Shaping an antibody against a gammaproteobacterial cyclase

A proline sits in one of the target's strands, and side chains from both antibody chains gather around it. It belongs to a cyclase from Gammaproteobacteria, or possibly one domain of that protein. Every structure and outcome we discuss is a computer prediction, with nothing measured at the bench.

Here is the target: MNTMVMIEINNGTFDDWKKGFDDLADQRAQFSRNAKVGKIDDNTAIVVVDVFDPAGMMAMFNSDAAKKMAEEMGVVRTPYKLQEMG

Here is the starting antibody Fv: VH: EVQLVESGGGLVQPGGSLRLSCAASGFTFSDYFMHWVRQAPGKGLEWVASIVPDTGDTYYADSVKGRFTISADTSKNTAYLQMNSLRAEDTAVYYCARIDLWDFGPGFDYWGQGTLVTVSS VL: DIQMTQSPSSLSASVGDRVTITCRASQSYYNLLAWYQQKPGKAPKLLIYSASTLESGVPSRFSGSRSGTDFTLTISSLQPEDFATYYCQQDEWGISYTFGQGTKVEIK

Modelled complex:
């Protein structure tokens, strides 16, 4: 796991967001693997994932589908690089 | 030590062409997203173009699409900006800058010194 | 494309003052905003990325925050070396970048 994305959902719920997240599973698999989703509360999620093609992740977040999710649900995505502690 | 060294700036007439180079050292070039950012005299910053050297993916500002071409030679750790059909409004200091491709939006953490391009009749 | 409106265009302040600079984005759904400091004749220096994360080696008197489409850079106690021009910059997940117009911070 090398990437964590904090998800803020400003106009919707975790379940609304999760449905859209699941709908993108095939596209997400083209650049990443082993995604795990944590629910913090109804307006906050985390995704921990192993990204192997960072340009592919950039492309997915710029796709019409991802932009539509962000606009409709007020989704704000904040990425973090993860490193093993040793 | 990380270094980005721009070269190729100069005086050119409108409609002319110029090629800028950005020689990189001190880091793994293929891990970085390479960019050109310009600043007209006394003005703010304007992003121009970007390239992912390993994949060849390129992106351009609308103001330069069709006139400028960004490229990279990974064997030489060098990014290039081919500028054609130059206009007076392209007069600027051109900076080379990098973003860690694996760190997703960390901002431009290193910038070169810049090279001046003057487009004047 | 995202439009960035930065304010104020300039300000005068004294050493020790708290300084606040604001950028407003035309769209609310990107949190990849960076702040840069630029001194005359020099390349910009990255201060903050992802709205609020401080770049390594940057003094803790610099901070960033977001509320909706409003992003704020704060200098808690202005130092002599902080007189410069500051820019915000939005990152559209790598396909486009937009800078604010800049804020010149001058000595009073």
């Amino acid at each position: 796991m090398n990437t964590m994305v904090m998800i803020e959902i400003n106009n919707g719920t975790f379940d609304d967001w999760k449905k859209g997240f699941d709908d993108l599973a095939d596209q997400r698999a083209q650049f990443s693997r082993n995604a795990k989703v944590g629910k913090i509360d109804d307006n906050t999620a985390i995704v921990v994932v192993d990204v192997f093609d960072p340009a592919g992740m950039m492309a997915m977040f710029n796709s019409d589908a991802a932009k539509k999710m962000a606009e409709e649900m007020g989704v704000v995505r904040t990425p973090y690089k993860l490193q093993e502690m040793g | 030590e990380v270094q980005l060294v721009e070269s190729g700036g100069g005086l050119v007439q409108p409609g002319g062409s110029l090629r800028l180079s950005c020689a990189a050292s001190g880091f793994t070039f293929s891990d970085y997203f390479m960019h050109w950012v310009r600043q007209a005299p006394g003005k703010g910053l304007e992003w121009v173009a970007s390239i992912v050297p390993d994949t060849g993916d390129t992106y351009y500002a609308d103001s330069v699409k069709g006139r400028f071409t960004i490229s990279a030679d990974t064997s030489k750790n060098t990014a290039y900006l081919q500028m054609n059909s130059l206009r007076a409004e392209d007069t600027a200091v051109y900076y080379c800058a990098r973003i860690d491709l694996w760190d997703f939006g960390p901002g431009f953490d290193y910038w070169g010194q810049g090279t001046l391009v003057t487009v004047s009749s | 494309d995202i439009q960035m409106t930065q304010s104020p265009s300039s300000l005068s302040a004294s050493v020790g003052d708290r300084v606040t600079i604001t950028c407003r984005a035309s769209q609310s759904y990107y949190n990849l905003l960076a702040w840069y400091q630029q001194k005359p004749g020099k390349a910009p220096k990255l201060l903050i990325y992802s709205a609020s994360t401080l770049e390594s080696g940057v003094p803790s008197r610099f901070s960033g925050s977001r509320s909706g489409t409003d992003f704020t850079l704060t200098i808690s106690s202005l130092q002599p070396e902080d007189f410069a021009t500051y820019y915000c910059q939005q990152d559209e997940w790598g396909i486009s970048y937009t800078f604010g117009q800049g804020t010149k911070v001058e000595i009073k």

Numbering runs sequentially along each chain. Antibody residues carry HC or LC, for heavy or light chain, and unprefixed residues are the target's.

Our proline is P79, and HC F104, LC L32 and LC W93 rest against it. Nearby, HC D100 forms a salt bridge with K81, while other side chains cover a helical surface around P54, M57 and M58. Each variant is built on the best design so far, the incumbent, and compared with it.

We begin with HC F104->Y, which comes out behind in the prediction. The CDR-H3 phenylalanine lies against T3, V51, P54, M57 and P79. Tyrosine hydrogen-bonds to T3 and reaches Y80 and K81, but leaves V51 and P54. Accommodating the hydroxyl seems to draw the ring off a nonpolar patch that suits it.

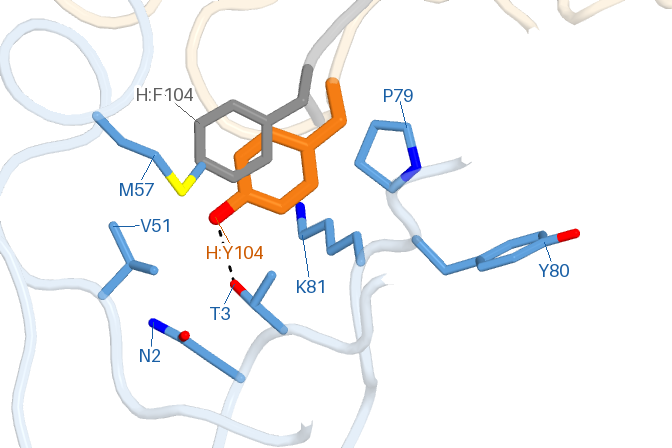
HC F104->Y near T3, V51, M57 and P79, with the old side chain gray, the new one orange and the target's residues blue. These views use one predicted model apiece and draw its polar contacts as dashes; the discussion ignores those that don't recur across predictions.

HC D103->T, next door, falls far behind. Both side chains touch K81, so the local contacts explain little. Aspartate makes no salt bridge here, but its negative charge may still be useful beside the lysine, or it may help shape the loop.

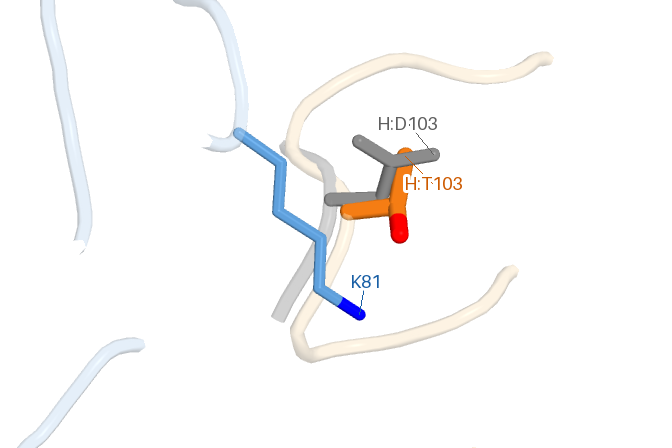
HC D103->T beside K81.

With HC L101->R, the prediction stays level. Leucine leans on P54, whereas arginine only grazes it. That contact appears dispensable.

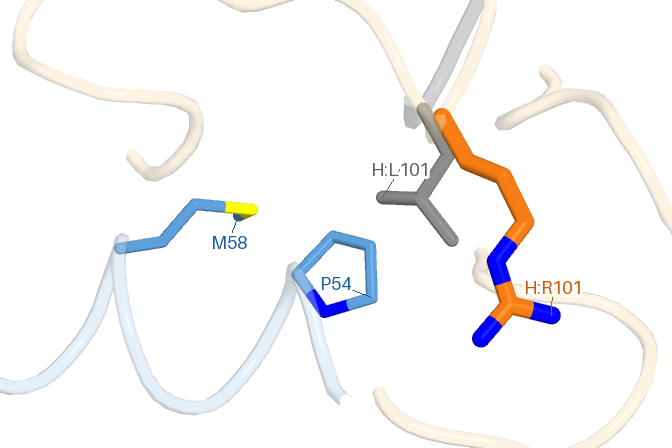
HC L101->R near P54 and M58.

LC I95->L, in CDR-L3, also comes out even. These similarly sized hydrocarbon side chains both rest on N62, and the interface scarcely changes.

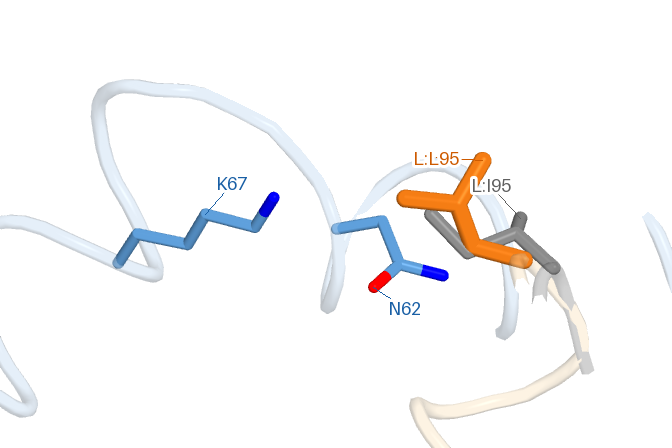
LC I95->L near N62 and K67.

The combination HC Y59->I/HC L101->I/LC Y30->V is neither ahead nor behind. HC I101 keeps the contact with P54. The tyrosines only brush the target, HC Y59 at M58 and LC Y30 at N62 and K67, and their smaller replacements make no lasting contact. Little seems to be lost, although effects could cancel. The starting design remains the incumbent.

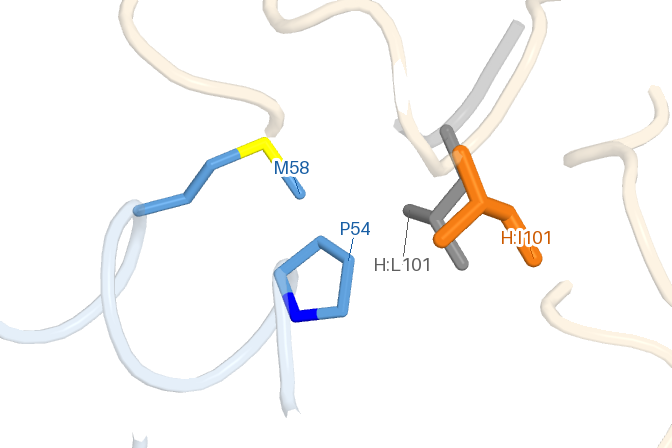
HC L101->I near P54 and M58.

LC I95->Y comes out ahead in the prediction. Where isoleucine reaches only N62, tyrosine also covers M58 and A59. A broad aromatic ring plausibly spans a stretch of helix that the shorter side chains cannot. We carry LC Y95 forward.

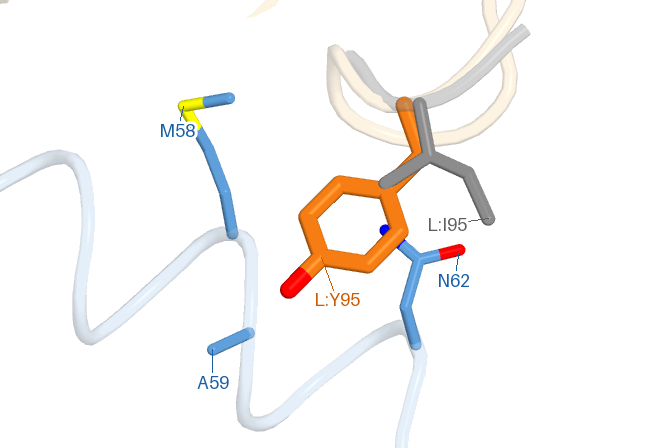
LC I95->Y beside M58, A59 and N62.

At the same position, LC Y95->R lands far behind the new incumbent. Arginine keeps N62, gives up M58 and A59, and brings its positive charge close to K67. Lost packing and charge repulsion probably both contribute.

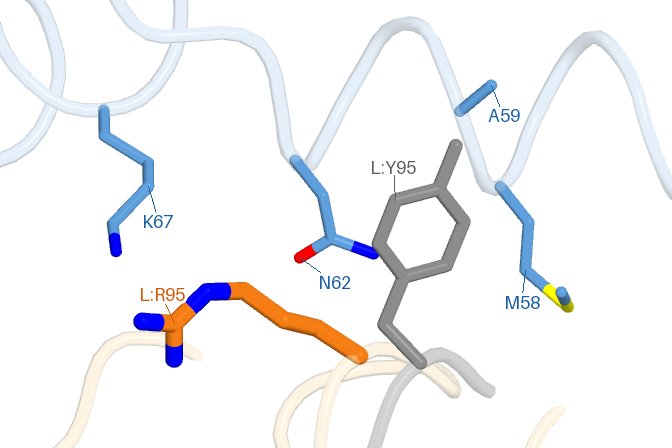
LC Y95->R near M58, A59, N62 and K67.

In CDR-L1, LC Y30->D moves ahead. The tyrosine merely skims N62 and K67, but aspartate settles against R77, forming a salt bridge with it and a hydrogen bond to its backbone. LC N31 also gains a backbone-to-backbone hydrogen bond with R77, while LC Y29 lets go of A70 and E71. The short, acidic side chain appears to anchor the loop along the strand. LC D30 joins the incumbent.

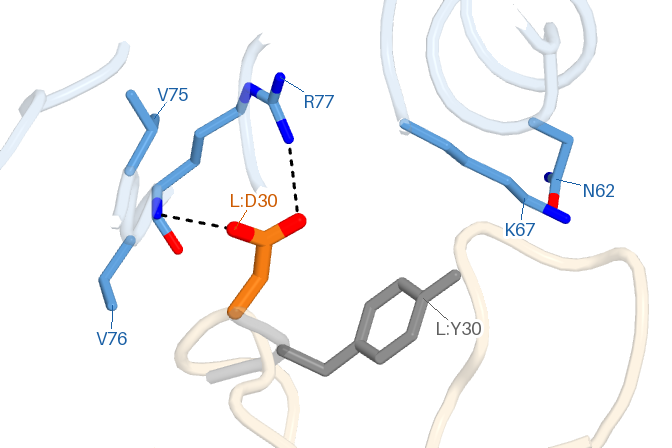
LC Y30->D with N62, K67, V75, V76 and R77.

LC Y29->F leaves the prediction about where it is. By now this ring is only in glancing contact with V76, with or without its hydroxyl, so there is little to disturb.

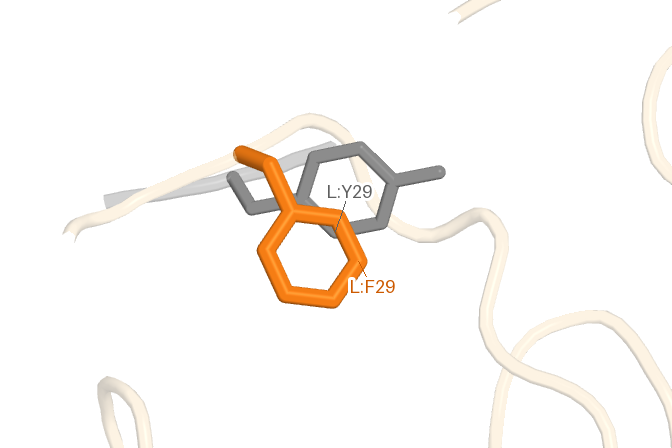
LC Y29->F, with no target residue close enough to be drawn.

HC Y59->M, in CDR-H2, comes out level. In this incumbent the tyrosine does lie against M58, and methionine hardly reaches it. HC F104 picks up contact with M58, which may compensate.

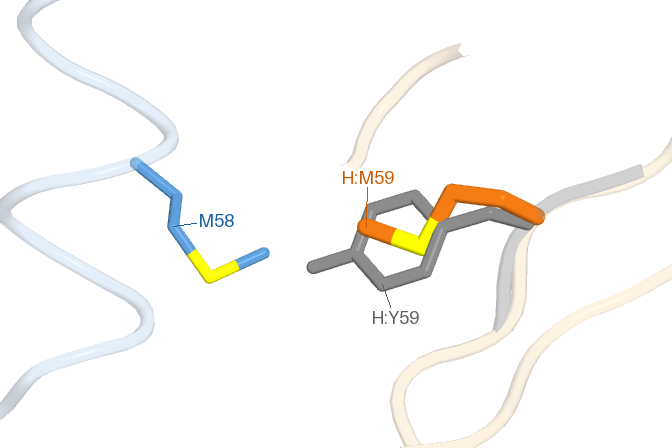
HC Y59->M near M58.

For LC G94->E, the prediction is far behind. Glycine sits just within reach of M58. Glutamate presses against N62, but LC E92 loses its backbone hydrogen bond to that residue, and HC F33 and HC Y59 come away from M58. Although other side chains gain contacts, the loop may need glycine's small size or backbone freedom to seat properly.

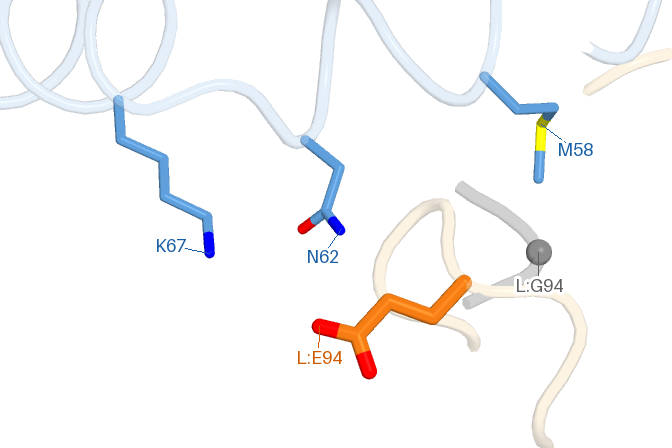
LC G94->E near M58, N62 and K67.

LC D30->I drops behind. Isoleucine can offer R77 neither a charge nor a side-chain hydrogen bond, and it finds no stable contact. The backbone bond from LC N31 to R77 goes too, supporting the idea that aspartate holds this stretch in place.

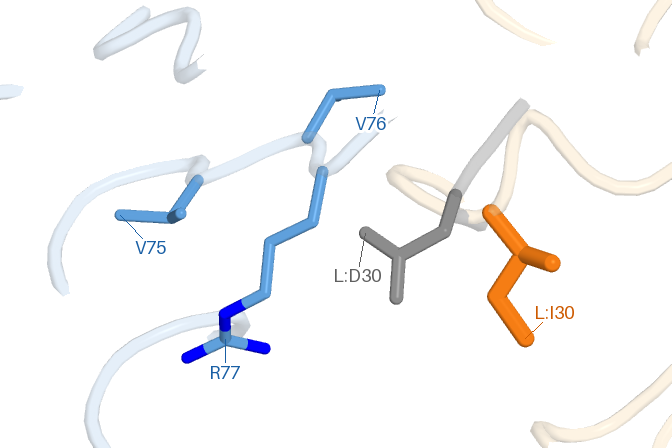
LC D30->I near V75, V76 and R77.

Together, HC D103->F/LC D30->N/LC Y95->Q come out behind. HC F103 adds Y80 to the contact with K81, but removes a negative charge. LC N30, though shaped like aspartate, loses R77 and only grazes V76. LC Q95 retains N62 without M58 or A59. Any of these could matter, and we cannot divide the cost among them.

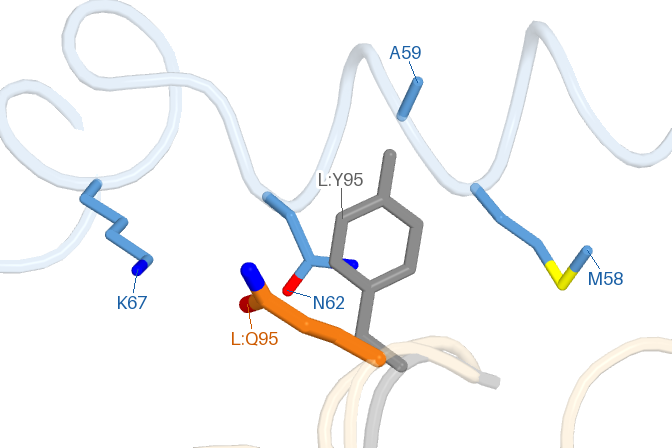
LC Y95->Q near M58, A59, N62 and K67.

HC P106->R/LC L33->F/LC S50->Y comes out ahead and becomes the incumbent. In CDR-L2, serine scarcely meets T78 and P79, whereas tyrosine lies along T78, P79 and Y80 and hydrogen-bonds to the backbone of P79. The other two positions have no steady contact with the target before or after. This variant alone cannot tell us which mutation matters.

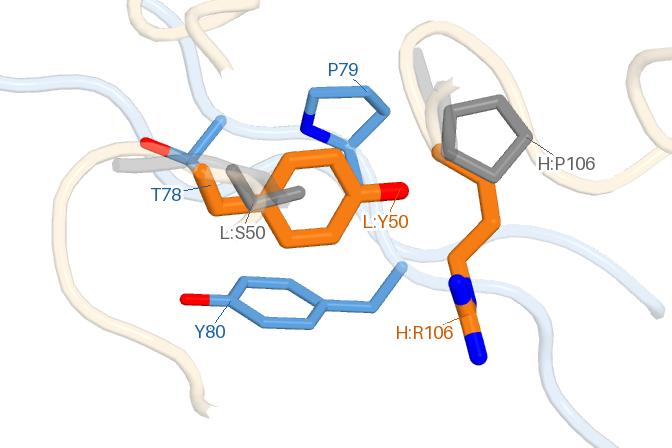
LC S50->Y and HC P106->R, shown with T78, P79 and Y80.

The reversion LC Y50->S comes out about even. The tyrosine's packing and hydrogen bond vanish at no clear cost, so those contacts are not needed to keep the gain. That points toward HC R106, LC F33 or both, perhaps acting through loop shape, though the contacts offer no explanation. The incumbent keeps LC Y50.

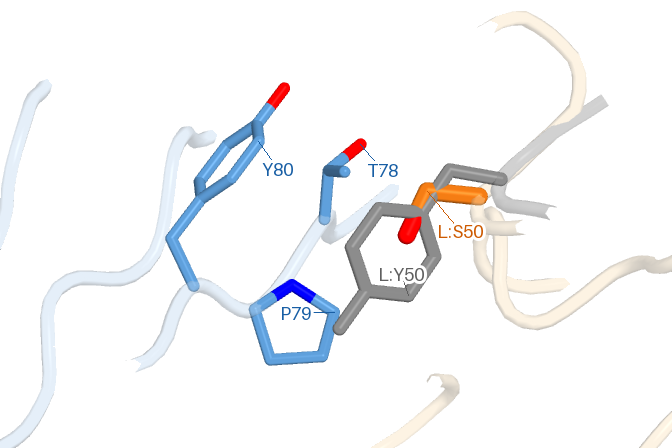
LC Y50->S near T78, P79 and Y80.

The best design overall carries HC P106->R/LC Y30->D/LC L33->F/LC S50->Y/LC I95->Y. It comes out far ahead of the start in the prediction, with a confidently modelled interface.

Here is its sequence: VH: EVQLVESGGGLVQPGGSLRLSCAASGFTFSDYFMHWVRQAPGKGLEWVASIVPDTGDTYYADSVKGRFTISADTSKNTAYLQMNSLRAEDTAVYYCARIDLWDFGRGFDYWGQGTLVTVSS VL: DIQMTQSPSSLSASVGDRVTITCRASQSYDNLFAWYQQKPGKAPKLLIYYASTLESGVPSRFSGSRSGTDFTLTISSLQPEDFATYYCQQDEWGYSYTFGQGTKVEIK

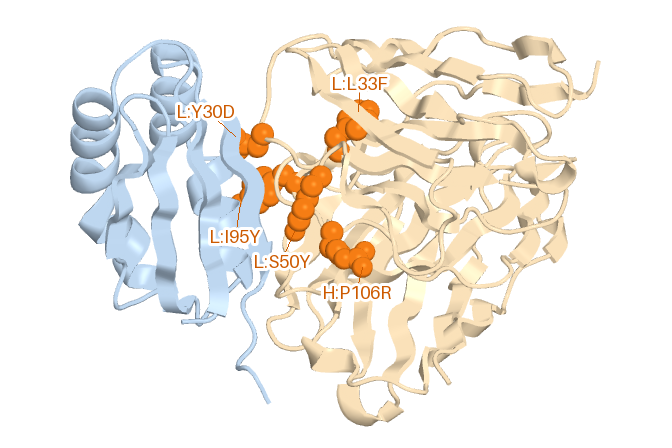
The whole final complex, with the target pale blue, the antibody pale orange and the side chains that differ from the start as orange spheres.

So what does this target want? The predictions favor aromatic cover on its helical surface: phenylalanine at HC 104, bridging P54, M57 and M58 to P79, and tyrosine at LC 95, across M58, A59 and N62. Along the strand they favor acidic partners, with aspartate at LC 30 for R77 and at HC 103 beside K81. They also favor glycine at LC 94, and keeping HC R106 and LC F33 as a pair. HC D100, HC W102 and LC W93 hold their place at the interface, but no variant tests them.

HC 59, HC 101, LC 29 and LC 50 tolerate the substitutions tried. What the predictions discourage is a hydroxyl on the HC 104 ring, a positive charge at LC 95 near K67, glutamate at LC 94, and trading the aspartate at LC 30 or HC 103 for an uncharged side chain.